The starting design is a 69-residue minibinder with two main helices and a strand at its C-terminal end, and the model cannot place it on the target with confidence. That target is a phosphotyrosine protein phosphatase from Gammaproteobacteria, or possibly one domain of it.

Target sequence: MPAAANTSVMPFFAGINEEDESIFEGIEVEVLDASPPQIRLLRSPMFAKEFACGDTLTVIDEKTAQYELTRRSGNLSLRIFRQNGLEFLERFLTPALEKLDGNLDLKTQNGLVYTIHFSIGFQTIEEILSQAVNDYPDTTWYYGNVYDPADGSTPLNWWQDL

Starting binder: MILRLRAADGERARSFARWLRRVLVDAFRRYPRRRGRPLSEIISDIDALAARIFDSFDNDPSISLFLLR

Every structure and every effect on binding described here is a computer prediction, not a measurement. Mutations always refer to the binder.

## Round 1: Positions 52 and 68

What happens with R52→Y in helix 2 and L68→M in the terminal strand? Predicted affinity is essentially unchanged. One mutation trades a positive charge for an aromatic ring and the other makes a hydrophobic side chain more flexible, but the binder still has no reliable placement.

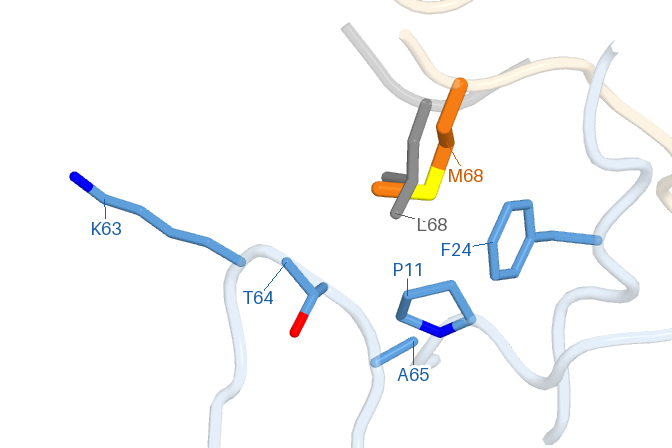
L68→M near target P11 and F24, with the old side chain gray, the new one orange and target residues blue. Here and below, any dashes link polar atoms that lie close in one sampled model; the discussion ignores those that don't recur across predictions.

## Round 2: Positions 52 and 66

How does R52→E fare alongside F66→Y in the strand? The predicted effect is neutral. Reversing a charge and adding a hydroxyl to a ring leave the pose as uncertain as before.

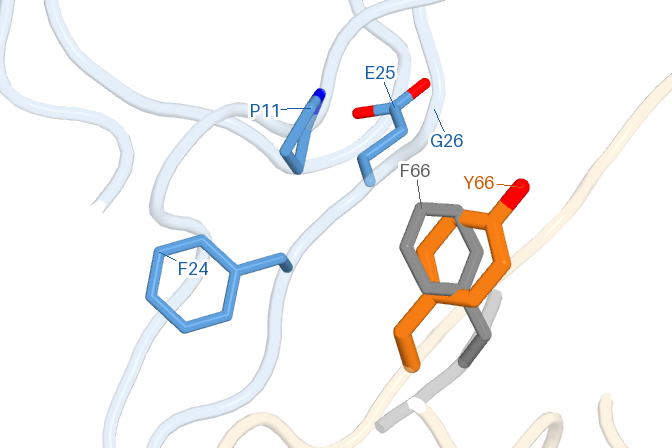
F66→Y with target F24, E25 and G26.

## Round 3: Positions 34 and 52

What about R34→E, in the loop between the helices, with R52→S? Predicted affinity holds about level, so the starting design stays. Without a settled interface, these ties say little about what position 52 prefers.

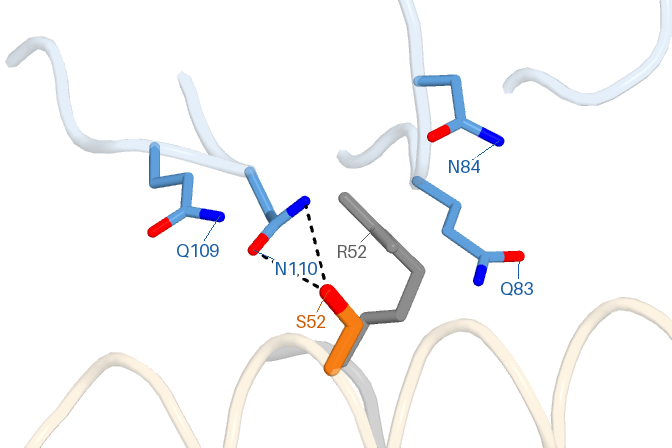
R52→S with target Q83, Q109 and N110.

## Round 4: Positions 23 and 28

Do V23→M and F28→N, both in helix 1, change anything? They make no appreciable difference to predicted binding. A longer hydrophobic side chain and a small amide in place of a ring still give no dependable pose.

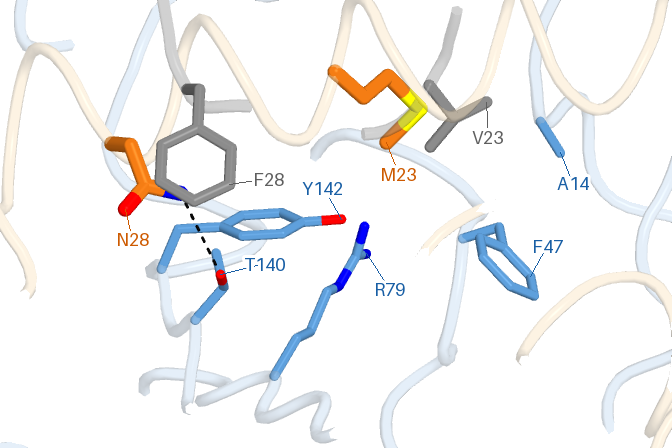
V23→M and F28→N with target A14, F47, T140 and Y142.

## Round 5: Positions 19 and 53

What follows from W19→Y in helix 1 and I53→R in helix 2? The pair is predicted to impair binding and is dropped. It shrinks an aromatic side chain and puts a charge at a hydrophobic position, but with neither version reliably docked, contacts cannot explain the decline.

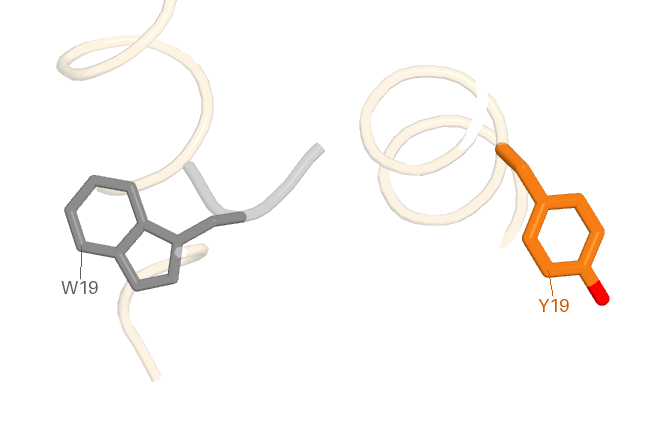
W19→Y, with the old binder laid onto the new pose and no target residue near enough to draw.

## Round 6: Positions 18 and 31

How does the binder respond to R18→N in helix 1 and Y31→M in the following loop? Predicted affinity rises, and this becomes the best design so far. The binder now takes a definite pose. Its N18 rests against target E18 and hydrogen-bonds to it, while its M31 lies on target T140 and W141. Asparagine offers a short hydrogen-bond donor, and flexible methionine may fit the surface better than a rigid ring, though neither can be credited alone.

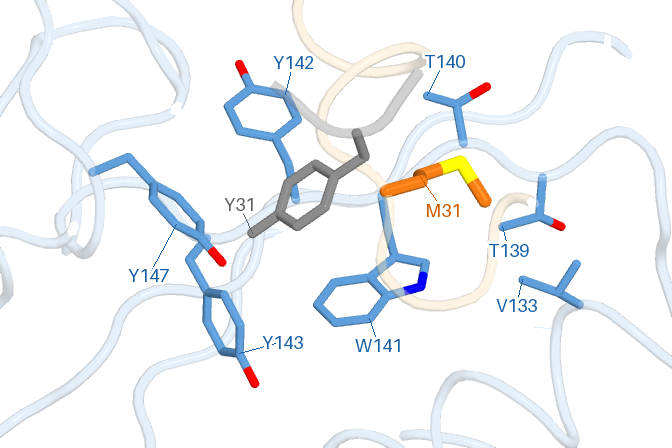
Y31→M with target V133, T140 and W141.

## Round 7: Positions 22 and 65

What do R22→K in helix 1 and L65→A in the strand do? Predicted affinity falls, and the pose becomes uncertain again. Binder R22 had hydrogen-bonded to the backbone of target I16, and binder L65 had covered target E25 and F47. Lysine keeps the charge with less reach, and alanine offers little hydrophobic surface, so either could be responsible.

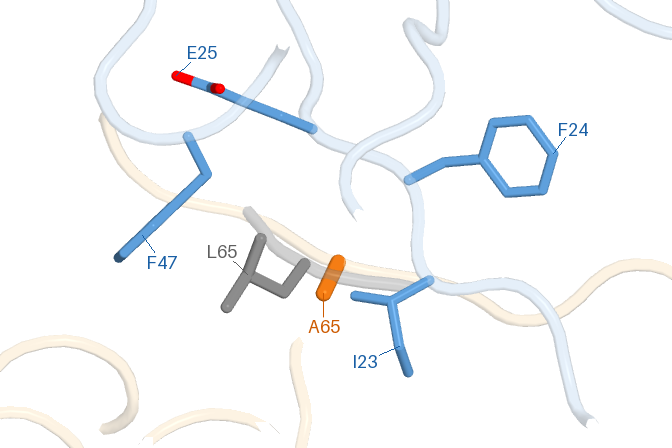
L65→A with target I23, E25 and F47.

## Round 8: Positions 31, 49 and 53

What is the effect of M31→L together with L49→S and I53→L in helix 2? The predicted effect is negative, and the model no longer settles on a placement. Beforehand, binder M31 met target T140 and W141, L49 lay along target F81, R82 and Q83, and I53 also touched that F81. Serine removes hydrophobic bulk and the leucines alter side-chain shape, plausibly disturbing both patches.

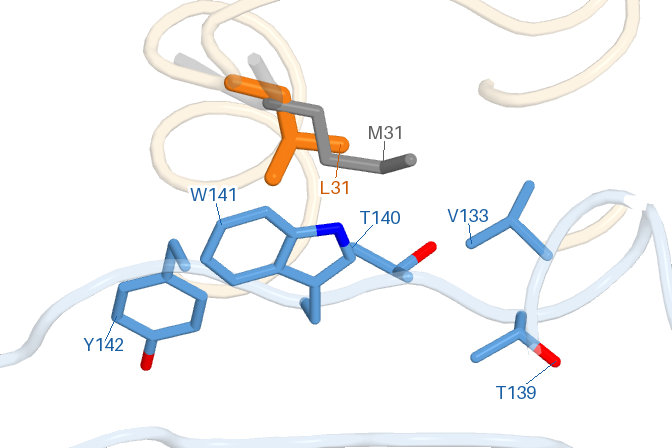
M31→L with target V133, T140 and W141.

## Round 9: Positions 48, 64 and 68

Where do A48→G in helix 2, plus S64→E and L68→I in the strand, lead? Predicted affinity rises sharply, and these mutations join N18 and M31 in the best design so far.

The local contacts hardly explain it. Binder position 48 gives up a faint touch on target Q83, position 64 keeps its backbone hydrogen bond with target G26, and position 68 stays against target P11 and F24. Isoleucine's liking for strands may help. Elsewhere, binder P32 gains target Y143 and binder R33 forms a salt bridge with target E126, while binder L49 leaves target F81 and R82.

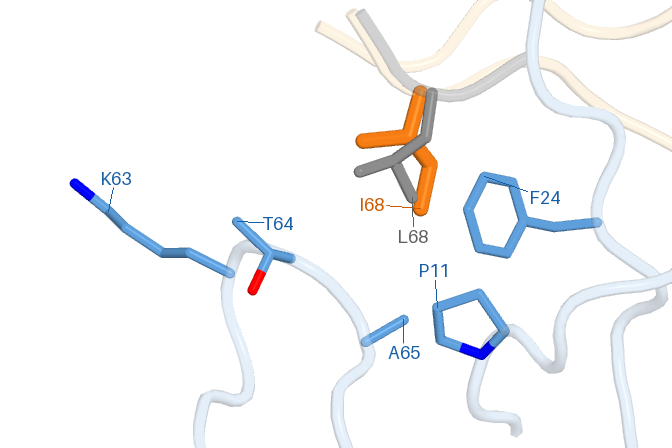
L68→I with target P11 and F24.

## Round 10: Positions 18, 24 and 53

How do N18→F and L24→D in helix 1 combine with I53→V? They are predicted to impair binding severely, and no trustworthy pose remains. Phenylalanine cannot replace the side-chain hydrogen bond from binder N18 to target E18. Binder L24 and I53 both lay against target F81, a ring likely to be poorly served by a charged aspartate and a shorter valine.

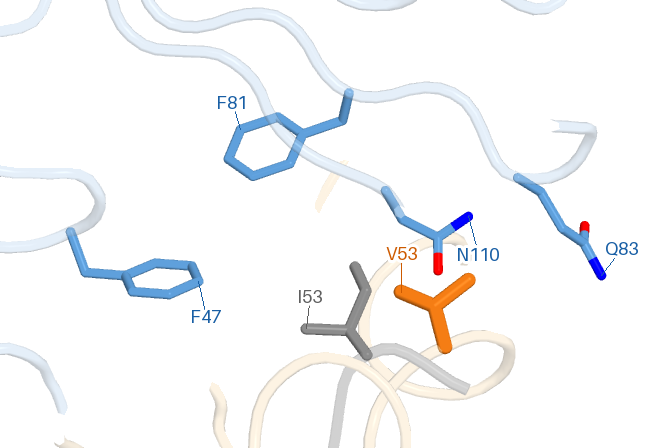
I53→V with target F47, F81 and N110.

## Round 11: Positions 12 and 35

What comes of R12→N in helix 1 and R35→Q in the loop? The predicted effect is positive, and both are carried forward into the best design so far.

Binder R35 had no lasting partner, whereas Q35 lies against target V133 and hydrogen-bonds to target N134, a natural pairing of amides. N12 makes no persistent contact, giving up the salt bridge from R12 to target E21. Binder L5 gains target I23 as binder F16 loses it, and binder L49 returns to target F81 and R82. The glutamine is a tempting explanation, but it is not tested alone.

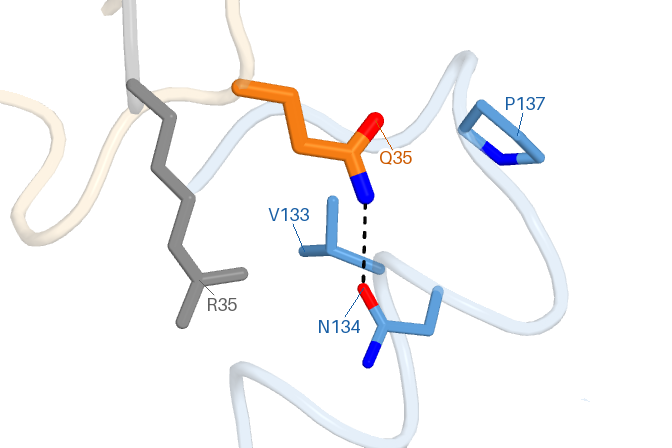
R35→Q with target V133, N134 and P137.

## Round 12: Positions 31 and 66

What happens when M31→Q accompanies F66→T? Predicted affinity falls steeply. Binder Q31 still meets target T140 and W141 but loses target V133, perhaps because a polar amide suits that hydrophobic side chain less than methionine does. Binder T66 preserves the backbone hydrogen bond with target F24. In the loop, the salt bridge from binder R33 to target E126 disappears.

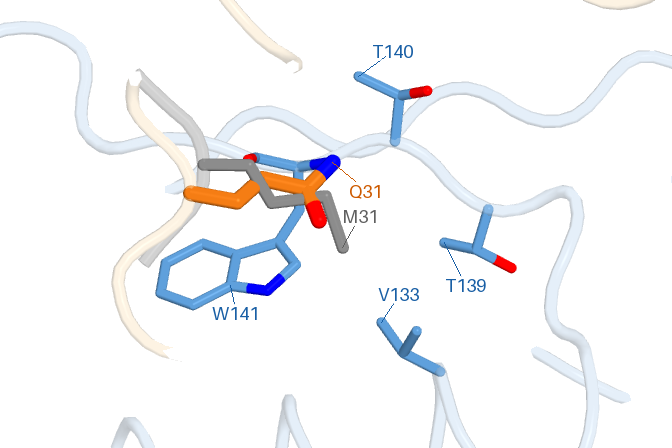
M31→Q with target V133, T140 and W141.

## Round 13: Positions 16, 52 and 57

How does F16→M in helix 1 fare with R52→A and F57→L in helix 2? The predicted effect is strongly negative. Binder R52 lay against target Q83 and N110, which alanine only grazes, and M16 just brushes target I23. Neither phenylalanine had a lasting target contact, so they may instead support the binder's fold. Consistent with a shift in helix 1, binder W19, V23 and R30 lose target N17, F47 and Y142, respectively.

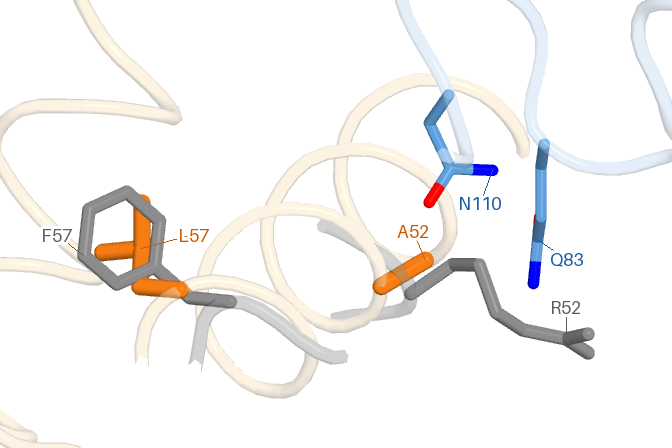
R52→A and F57→L with target Q83 and N110.

## Round 14: Positions 18 and 31

What does N18→R do in combination with M31→Q? Predicted affinity falls a long way, and the binder's placement becomes unreliable. The changes affect both the hydrogen bond to target E18 and the packing on target V133, T140 and W141. Arginine might seem a natural partner for glutamate, but it does not rescue this pair.

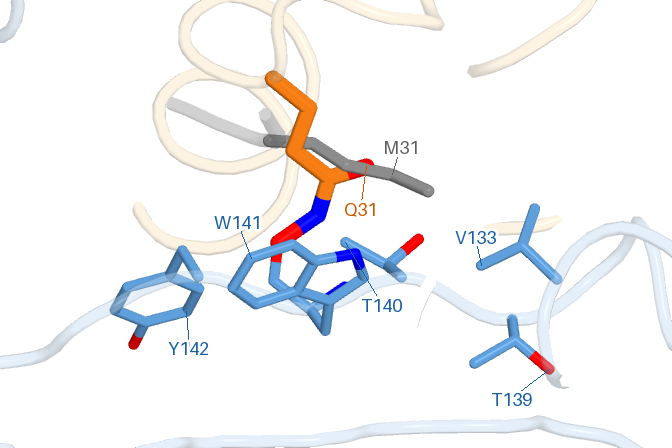
M31→Q with target V133, T140, W141 and Y142.

## Round 15: Positions 53 and 57

How does helix 2 take I53→L and F57→L? The pair is predicted to impair binding greatly. Both leucines reach target F47, and L53 keeps target F81 and N110. However, binder L5 and L65 lose target I23, and binder I63 loses target T108. Repacking the helix may unsettle the strand, so added local contact need not mean a better interface.

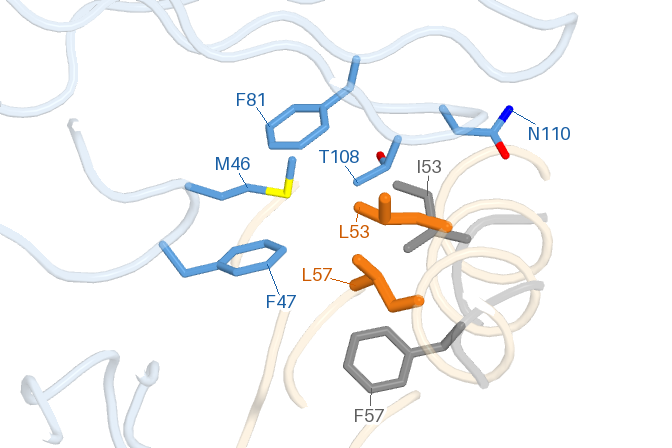
I53→L and F57→L with target F47, F81 and N110.

## Round 16: Positions 66 and 68

What results from F66→T and I68→R in the strand? Predicted affinity falls markedly. Binder T66 keeps its backbone bond with target F24. Binder R68 stays on target P11 and F24 and adds hydrogen bonds to the backbones of target S22 and K63. Farther off, binder R30 and R33 lose their packing on target Y142 and E126. The local contacts do not account for the drop.

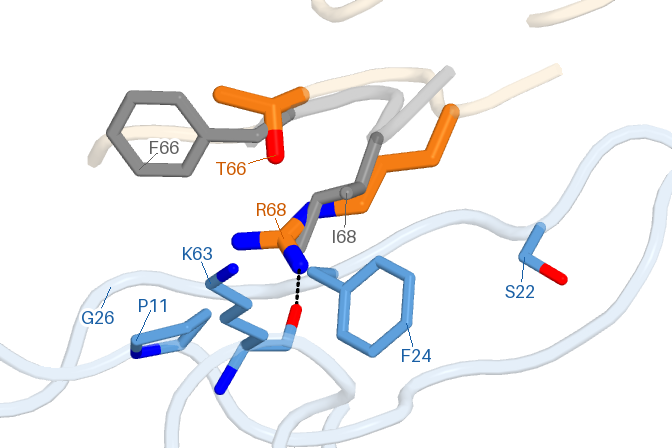
I68→R and F66→T with target P11, S22, F24 and K63.

## Round 17: Positions 18 and 66

What if N18→R is paired with F66→T? The predicted effect is heavily negative. Binder R18 forms salt bridges with target E18 and E19, and T66 retains its backbone bond, but binder I63 loses target F47 and L65 loses target I23. Every variant carrying T66 fares much worse, hinting that the phenylalanine supports the strand, although that mutation never appears alone.

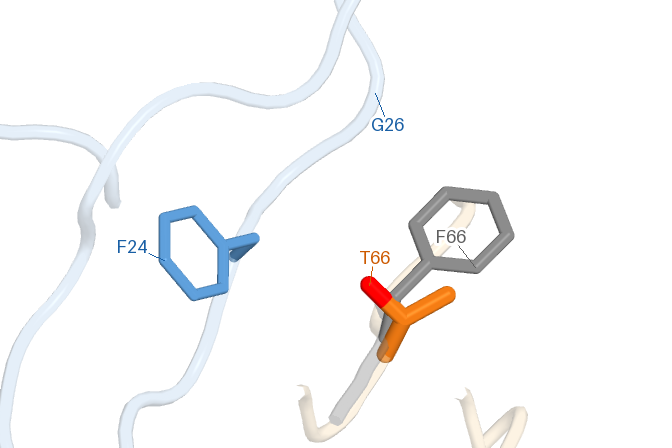
F66→T with target F24 and G26.

## Round 18: Positions 28 and 59

What do F28→A in helix 1 and N59→K in helix 2 bring? Predicted affinity falls substantially. Binder position 28 skims target T140 either way, and K59 loses the slight contact N59 had with target Q109. These small differences explain little. Removing the ring may loosen the binder's own packing, which would fit binder V23 and R30 losing target F47 and Y142.

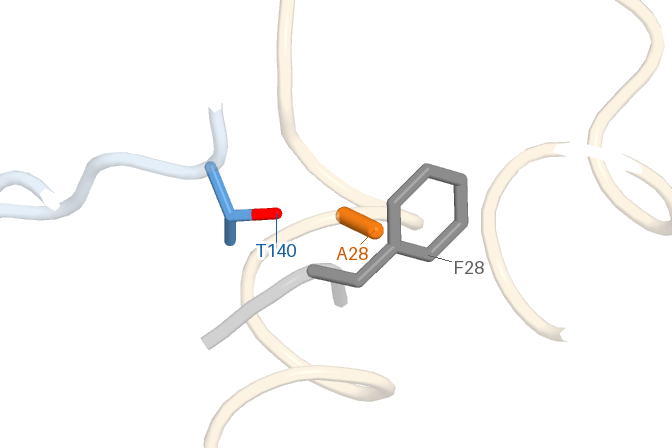
F28→A with target T140.

## Round 19: Positions 6, 11 and 12

How do R6→A, E11→R and N12→S, leading into helix 1, play out? They are predicted to impair binding considerably. None of the replaced residues had a lasting target contact, and binder R11 now forms a salt bridge with target E19. Yet binder R33 loses its salt bridge with target E126, and binder L5 leaves target I23. The cost may therefore be indirect.

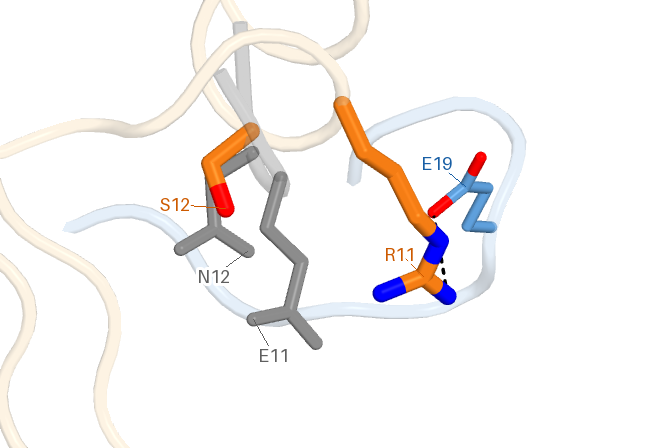
E11→R and N12→S with target E19.

## What this target wants

The best design overall comes from round 11 and carries R12→N, R18→N, Y31→M, R35→Q, A48→G, S64→E and L68→I. Its modelled interface is confident, and its predicted affinity is far above that of the start.

Final binder: MILRLRAADGENARSFANWLRRVLVDAFRRMPRRQGRPLSEIISDIDGLAARIFDSFDNDPSIELFLIR

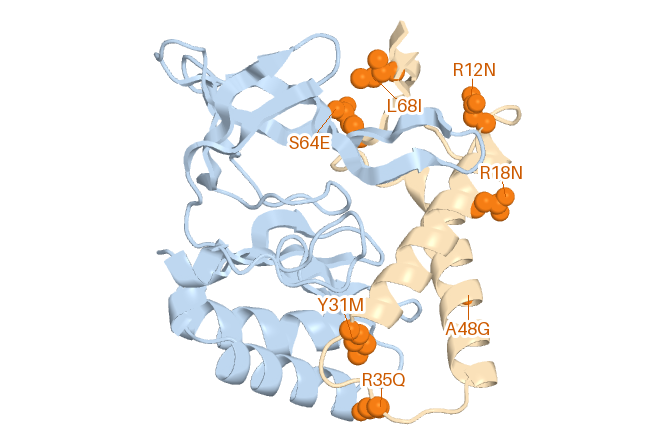
The whole final complex, with the target pale blue, the binder pale orange and side chains that differ from the start as orange spheres.

The predictions favor a binder strand that pairs through the backbone at positions 64 and 66 with target G26 and F24. Hydrophobic side chains flank it, with binder I63 and L65 on target F47 and binder I68 on target P11 and F24. The helices add more nonpolar cover: binder W19, L20 and V23 on target F47, and binder L24, L49 and I53 on target F81. Binder R52 lays a long side chain against target Q83 and N110.

In the loop, the predictions favor methionine at 31 against target V133, T140 and W141, arginine at 33 for target E126, and glutamine at 35 for target N134. In helix 1, they favor asparagine at 18 for target E18 and arginine at 22 for the backbone of target I16.

They argue against making the hydrophobic positions smaller or polar, replacing the binder's phenylalanines merely because their rings make little target contact, or adding arginines just to gain salt bridges. Since every round combines mutations, these preferences for individual positions remain inferences.